The target is a prolyl 4-hydroxylase alpha subunit Fe(2+) 2OG dioxygenase domain-containing protein from Pseudomonadota.

Target sequence: MIWLEKHNIDSEDTIKTISFINKYFETNKCCAEHPNCEHPKSQTDNMLFNNDEVRAYKDSFYKALRSFLKKDYQLIYEKAWSYFATELNNFTWHDHVNIRSNIEKVEEYSGIIYLNHSDRGTLFEDDNFFWSIKPKVNHWYIWPSHLQHTPQVGTTENMRYIIATAVGVKVALK

Starting minibinder sequence: EDIELEVIVRAKNYEEAREKVARLVDEHFDPRIKIRLVTVELIDPDGKTLKTFTLTEEELRRLR

All structures here are computer models, and every effect on binding is predicted from them rather than measured.

## Step 1: Positions 24, 27, 28 and 50

The starting binder, our first reference, receives p.Leu24Met, p.Glu27Arg, p.His28Gln and p.Leu50Ile. In its helix, Leu24 rests against target Phe129 and Trp131, and Glu27 sits near the similarly charged target Asp126. Binder His28 touches target Trp131, hydrogen-bonds to Asp126 and pairs its backbone with Ile2. Binder Leu50 makes no lasting contact.

The combination is predicted to stabilize the complex and becomes the reference. Met24 and Gln28 preserve the old contacts, Ile50 stays out of the interface, and Arg27 forms a salt bridge with target Asp126. Turning repulsion into attraction is a plausible explanation, though no mutation is tested alone.

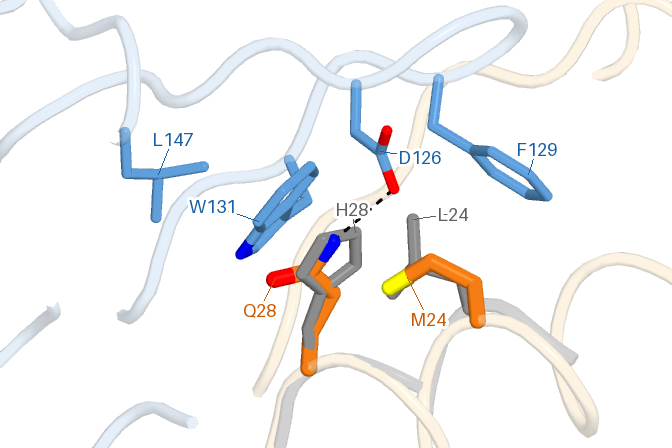
Binder mutations p.His28Gln and p.Leu24Met near target Asp126, Phe129 and Trp131, with old side chains gray, new ones orange and target residues blue. The close-ups each come from a single predicted structure, whose polar contacts are dashed; the text follows the consensus of the predictions, so the two can differ.

## Step 2: Positions 1, 21, 26 and 32

Next come p.Glu1Leu, p.Val21Thr, p.Asp26Ser and p.Arg32Trp. Binder Glu1 touches target Leu4, while Val21 and Asp26 only graze target Phe129 and Met1, respectively. In a binder loop, Arg32 lies against target Trp3 and the positively charged Lys70, and hydrogen-bonds to the backbone of Ser67 and Phe68.

Predicted affinity falls sharply. Leu1 and Thr21 keep their contacts and Ser26 loses its faint one, but Trp32 retains only target Trp3. Binder Phe29 and Asp30 also release target Ile2, and Val7 leaves target Trp131. The loop's anchoring probably suffers, and a new salt bridge from Arg27 to target Asp127 does not compensate.

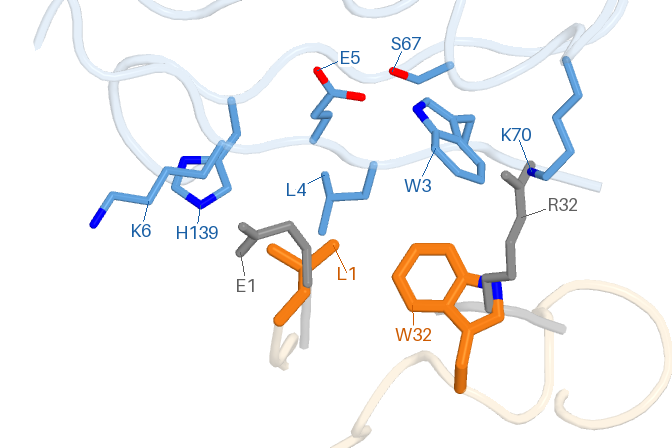
Binder p.Arg32Trp and p.Glu1Leu with target Trp3, Leu4, Ser67 and Lys70.

## Step 3: Position 20

The mutation p.Lys20Arg changes a binder helix residue that leans on target Phe129.

Predicted affinity is essentially unchanged, so the reference keeps lysine. Arg20 touches the same ring, suggesting that either long, positive side chain can cover it.

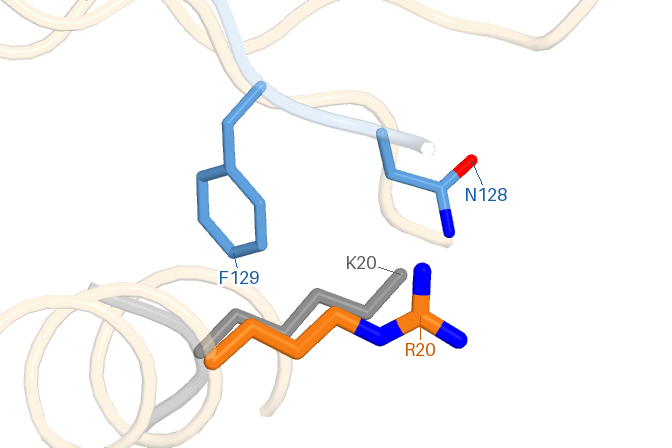
Binder p.Lys20Arg beside target Asn128 and Phe129.

## Step 4: Position 27

With p.Arg27Val, the binder exchanges the residue that forms a salt bridge with target Asp126.

This variant is expected to be a much weaker binder, and it is set aside. The model cannot place it reliably on the target. Valine cannot form the salt bridge, but the original glutamate lacked it too and still docked. Valine's short, branched side chain also suits helices poorly, which may add to the cost.

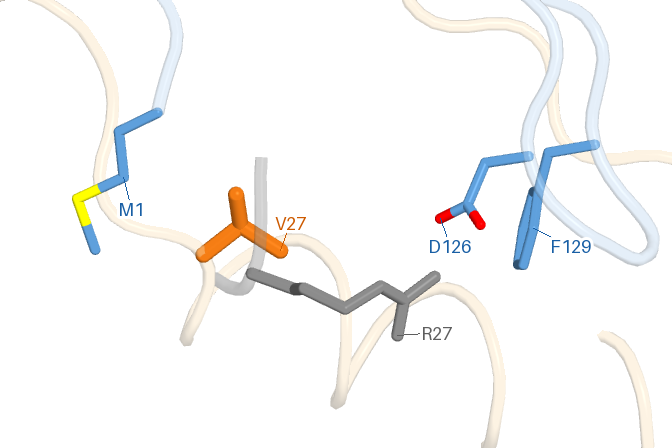
Binder p.Arg27Val, laid onto the reference pose, with target Met1, Asp126 and Phe129.

## Step 5: Position 3

In the binder's first strand, p.Ile3Ala shortens a side chain that nestles against target Leu4 and Ile133.

The mutation is predicted to stabilize the complex, and it joins the reference. Ala3 only brushes those residues, while binder Glu1 gains a hydrogen bond to the backbone of target Lys6. Less bulk may let the end of the strand settle more comfortably. A hydrophobic contact is not necessarily worth keeping.

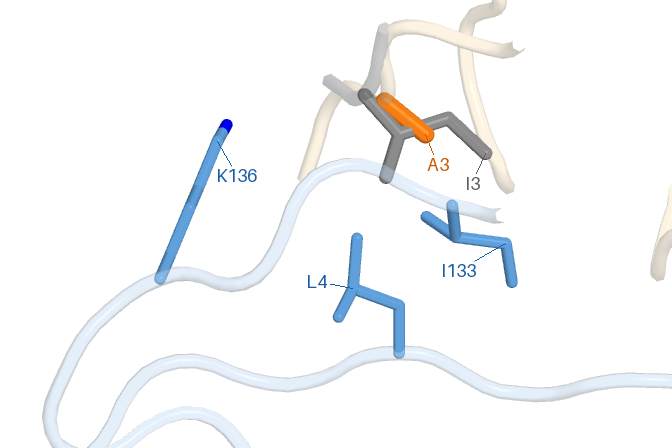
Binder p.Ile3Ala near target Leu4, Ile133 and Lys136.

## Step 6: Position 5

Further along that strand, p.Leu5Ile alters the branching of a side chain in contact with target Ile133.

Predicted affinity holds level, and Leu5 stays. Ile5 loses the Ile133 contact and just reaches target Ser132. Isoleucine's preference for strands might offset the loss, or the contact may matter little.

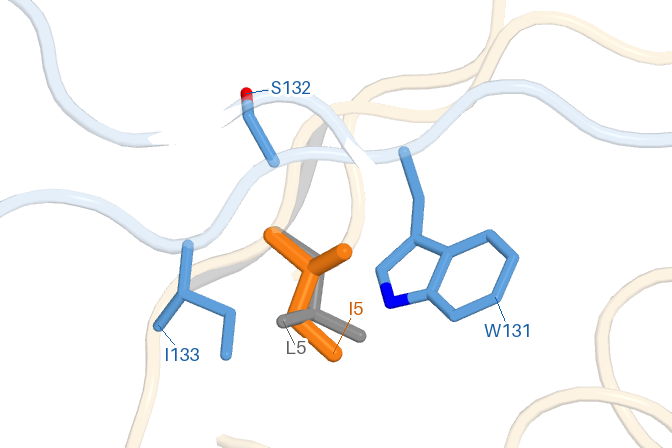
Binder p.Leu5Ile alongside target Trp131, Ser132 and Ile133.

## Step 7: Positions 4, 6, 21 and 33

This step combines p.Glu4Phe, p.Glu6Ala, p.Val21Pro and p.Ile33Phe. Binder Glu4 meets target Lys134 through backbone pairing, side-chain packing and a salt bridge. Binder Glu6 pairs with the backbone of target Ser132, Val21 skims target Phe129, and Ile33 touches target Trp3 and Leu4.

The set is predicted to destabilize the complex severely. Phe4 now lies against target Trp131 and Ile133, while binder Ala3 and Leu5 pair with target Lys134 and Ser132, suggesting that the strand has slipped. Ala6 still bonds to Ser132, but binder Glu1 loses its hold on target Leu4, Glu5 and Lys6. Phe33 trades target Trp3 for Ile2, and Pro21, now out of contact, may distort the helix. Any of these changes could contribute.

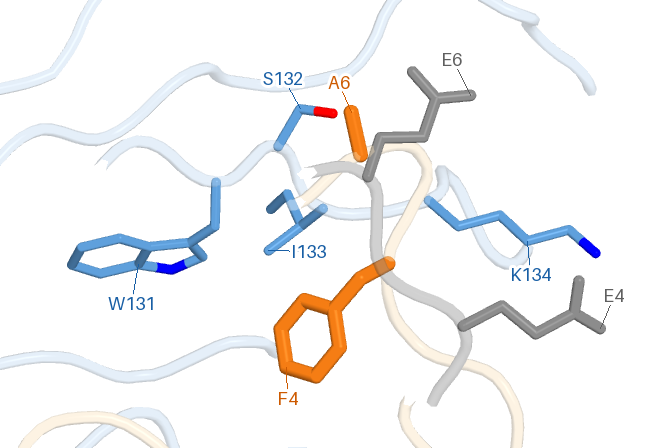
Binder p.Glu4Phe and p.Glu6Ala with target Trp131, Ser132, Ile133 and Lys134.

## Step 8: Positions 8, 9 and 32

The mutations are p.Ile8Leu, p.Val9Pro and p.Arg32His. Binder Ile8 pairs with the backbone of target Phe130, Val9 touches target Phe129, and Arg32 spans target Trp3, Ser67, Phe68 and Lys70.

A far weaker binder is expected. Leu8 keeps the pairing and adds contact with Phe130, and Pro9 still meets Phe129, but His32 has no consistent partner. Histidine is probably too short to do arginine's job. Proline, lacking a backbone NH, may also strain the strand.

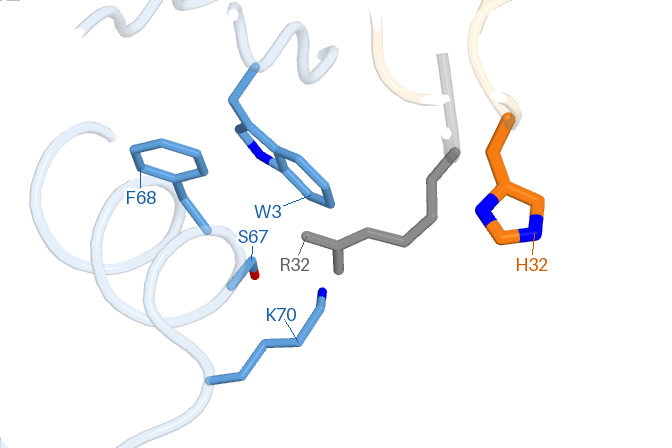
Binder p.Arg32His with target Trp3, Ser67, Phe68 and Lys70.

## Step 9: Positions 6, 20, 21 and 32

Here p.Arg32His accompanies p.Glu6Gly, p.Lys20Leu and p.Val21Ile. In the reference, Arg32 reaches target Trp3 and the Ser67 to Lys70 stretch, and Glu6 pairs with target Ser132. Binder Lys20 and, faintly, Val21 touch target Phe129.

Predicted affinity drops steeply. No trustworthy binding arrangement emerges, so there are no new contacts to interpret. Glycine may loosen the pairing strand, adding to the likely cost of replacing Arg32.

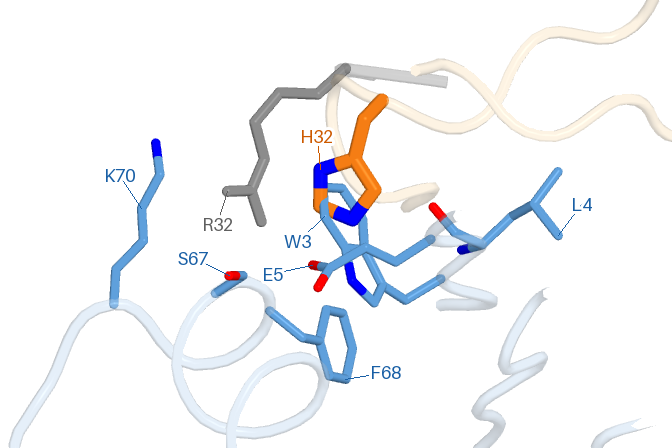
Binder p.Arg32His, laid onto the reference pose, near target Trp3, Ser67, Phe68 and Lys70.

## Step 10: Positions 1, 29 and 32

The binder now takes p.Glu1Tyr, p.Phe29Val and p.Arg32Ile. Its Glu1 lies along target Leu4, Glu5 and Lys6, and its Phe29 sits among target Ile2, Trp131 and Ile133. Arg32 covers target Trp3 and Lys70 and bonds to the Ser67 and Phe68 backbone.

Together they are predicted to destabilize the complex greatly, and the binder's placement becomes uncertain. Valine would probably underfill the space around Phe29, and isoleucine's side chain cannot donate hydrogen bonds. The individual costs remain unknown.

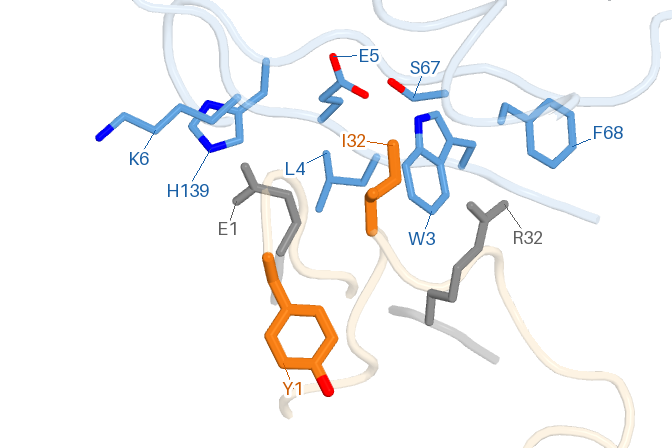
Binder p.Glu1Tyr and p.Arg32Ile, laid onto the reference pose, with target Trp3, Leu4, Lys6, Ser67 and Phe68.

## Step 11: Position 26

The mutation p.Asp26Glu lengthens an acidic binder helix residue that only just reaches target Met1.

Predicted affinity scarcely moves, and Asp26 is retained. Glu26 makes the same glancing contact, as one might expect for a similar residue at the rim of the interface.

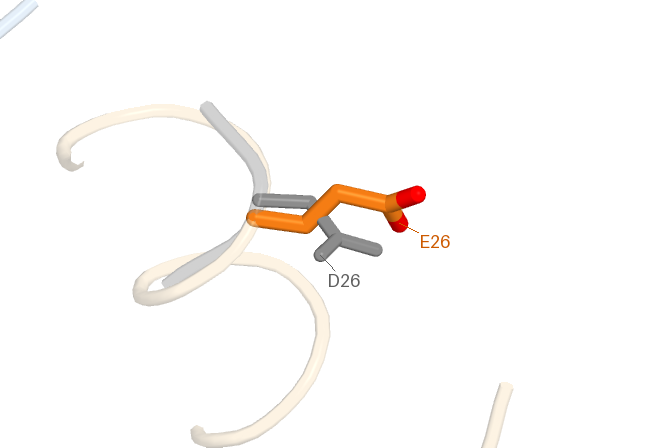
Binder p.Asp26Glu, with no target residue close enough to be drawn.

## Step 12: Positions 1, 9, 30 and 32

This variant carries p.Glu1Tyr, p.Val9Ile, p.Asp30Ser and p.Arg32Gln. Binder Glu1 touches target Leu4 through Lys6, and Val9 meets target Phe129. Binder Asp30 pairs with the backbone of target Ile2 and flanks Trp3, as does Arg32, which extends to target Ser67, Phe68 and Lys70.

It is expected to be a much weaker binder, and modelling gives no dependable complex. Glutamine can donate hydrogen bonds but may lack arginine's reach. Every Arg32 replacement so far accompanies a large predicted loss, although always alongside other mutations.

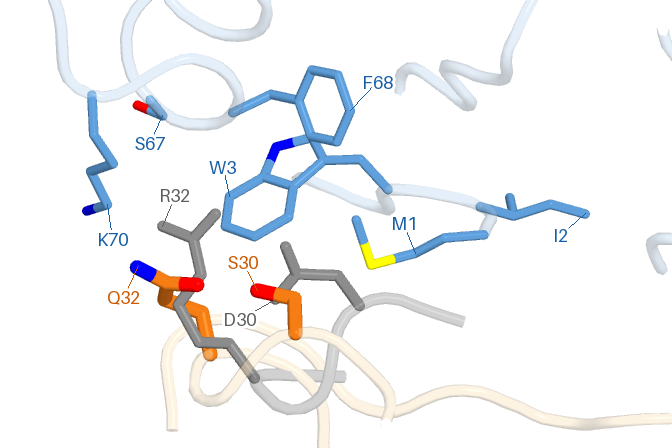
Binder p.Arg32Gln and p.Asp30Ser, laid onto the reference pose, with target Ile2, Trp3, Ser67, Phe68 and Lys70.

## Step 13: Position 24

With p.Met24Phe, an aromatic ring replaces the flexible binder side chain lying across target Phe129 and Trp131.

There is no appreciable change in predicted affinity, so Met24 remains. Phe24 touches both rings, as leucine and methionine do. The site seems to accept hydrophobic side chains of several shapes.

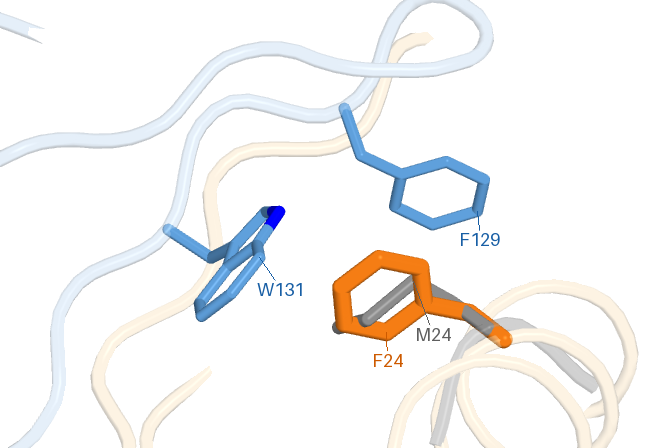
Binder p.Met24Phe against target Phe129 and Trp131.

## Step 14: Positions 4, 5, 8 and 30

The mutations are p.Glu4Leu, p.Leu5Gln, p.Ile8Arg and p.Asp30Glu. Binder Glu4 pairs and forms a salt bridge with target Lys134, and Leu5 touches target Ile133. Binder Ile8 and Asp30 pair with target Phe130 and Ile2, respectively, and Asp30 also meets Trp3.

Predicted affinity falls a long way, and the model finds no convincing position for the binder. Leucine cannot keep the salt bridge, and glutamine would bring a polar group to a hydrophobic surface. Both are plausible causes, but neither is isolated.

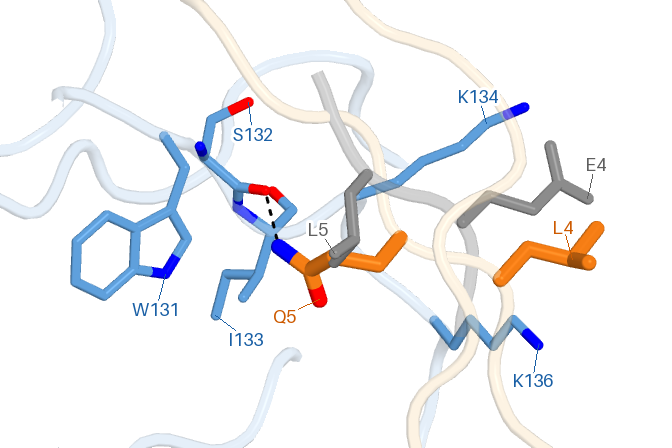
Binder p.Glu4Leu and p.Leu5Gln, laid onto the reference pose, with target Trp131, Ser132, Ile133 and Lys134.

## Step 15: Positions 6, 8 and 25

This step brings p.Glu6Thr, p.Ile8Thr and p.Val25Ile. Binder Glu6 and Ile8 pair with the backbone of target Ser132 and Phe130, respectively. Val25, in the binder's helix, has no regular target contact.

The variant is expected to be a stronger binder and becomes the reference. Both threonines preserve the pairing, Thr8 adds packing against Phe130, and Ile25 stays clear of the target. Threonine favors strands, so Thr6 may steady this edge, while Ile25 could improve the binder's own packing. The credit cannot be divided among them.

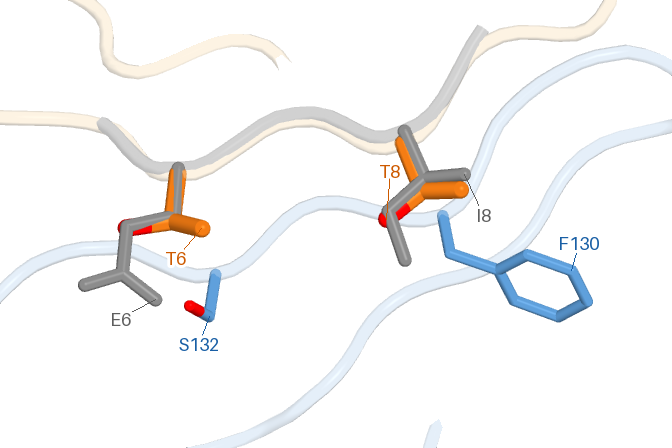
Binder p.Ile8Thr and p.Glu6Thr opposite target Phe130 and Ser132.

## Step 16: Position 5

The mutation p.Leu5Ile is tried in the new reference, where binder Leu5 still rests on target Ile133.

Predicted affinity stays about the same, and leucine is kept. This time Ile5 maintains the Ile133 contact, while binder Thr8 loses its packing against target Phe130. Either isomer appears adequate.

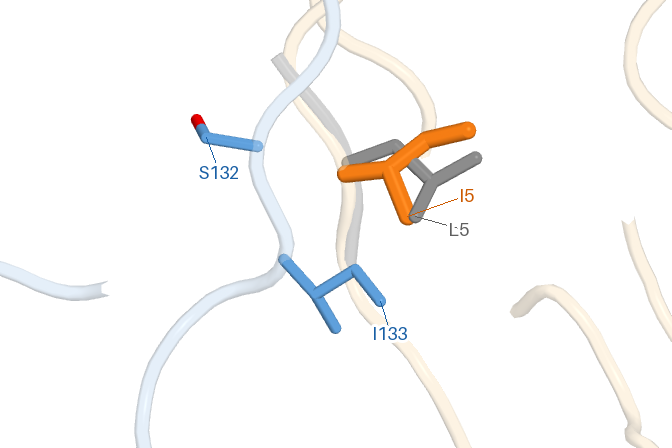
Binder p.Leu5Ile next to target Ser132 and Ile133.

## The resulting design

The best design is the reference from step 15, carrying p.Ile3Ala, p.Glu6Thr, p.Ile8Thr, p.Leu24Met, p.Val25Ile, p.Glu27Arg, p.His28Gln and p.Leu50Ile. Its interface is modelled with confidence, and its predicted affinity is far above that of the starting binder.

Final sequence: EDAELTVTVRAKNYEEAREKVARMIDRQFDPRIKIRLVTVELIDPDGKTIKTFTLTEEELRRLR

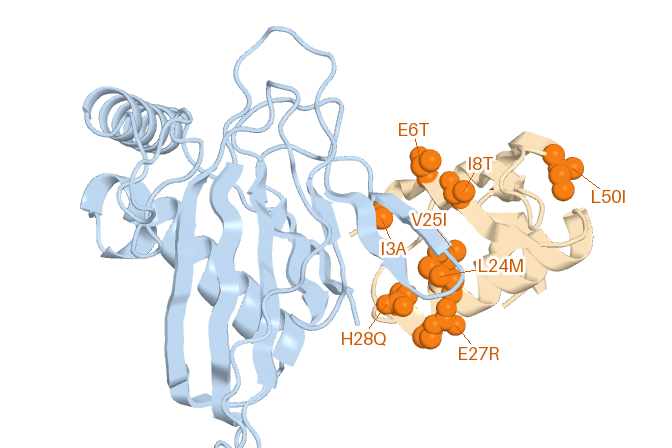
The whole final complex, with the target pale blue, the binder pale orange and side chains that differ from the start as orange spheres.

## What this target wants

The predictions favor a binder strand that pairs through positions 4, 6 and 8 with target Lys134, Ser132 and Phe130. The preferred version has glutamate at 4 for the salt bridge, threonines at 6 and 8, and a small alanine at 3.

Binder positions 5, 7, 9, 24 and 29 cover target Phe129, Trp131 and Ile133 with hydrophobic side chains. Leucine or isoleucine serves at 5, methionine or phenylalanine at 24, and lysine or arginine at nearby 20. Facing target Asp126, the best design has arginine at 27 and hydrogen-bonding glutamine at 28. Its loop holds target Ile2 and Trp3 through Phe29, Asp30 and Ile33, while Arg32 reaches the target backbone at Ser67 and Phe68.

The predictions argue most directly against valine at 27. With less certainty, since these mutations come in groups, they disfavor replacing Arg32 or Glu4, shrinking Phe29, and putting proline or glycine into the binder's pairing strand or proline into its helix.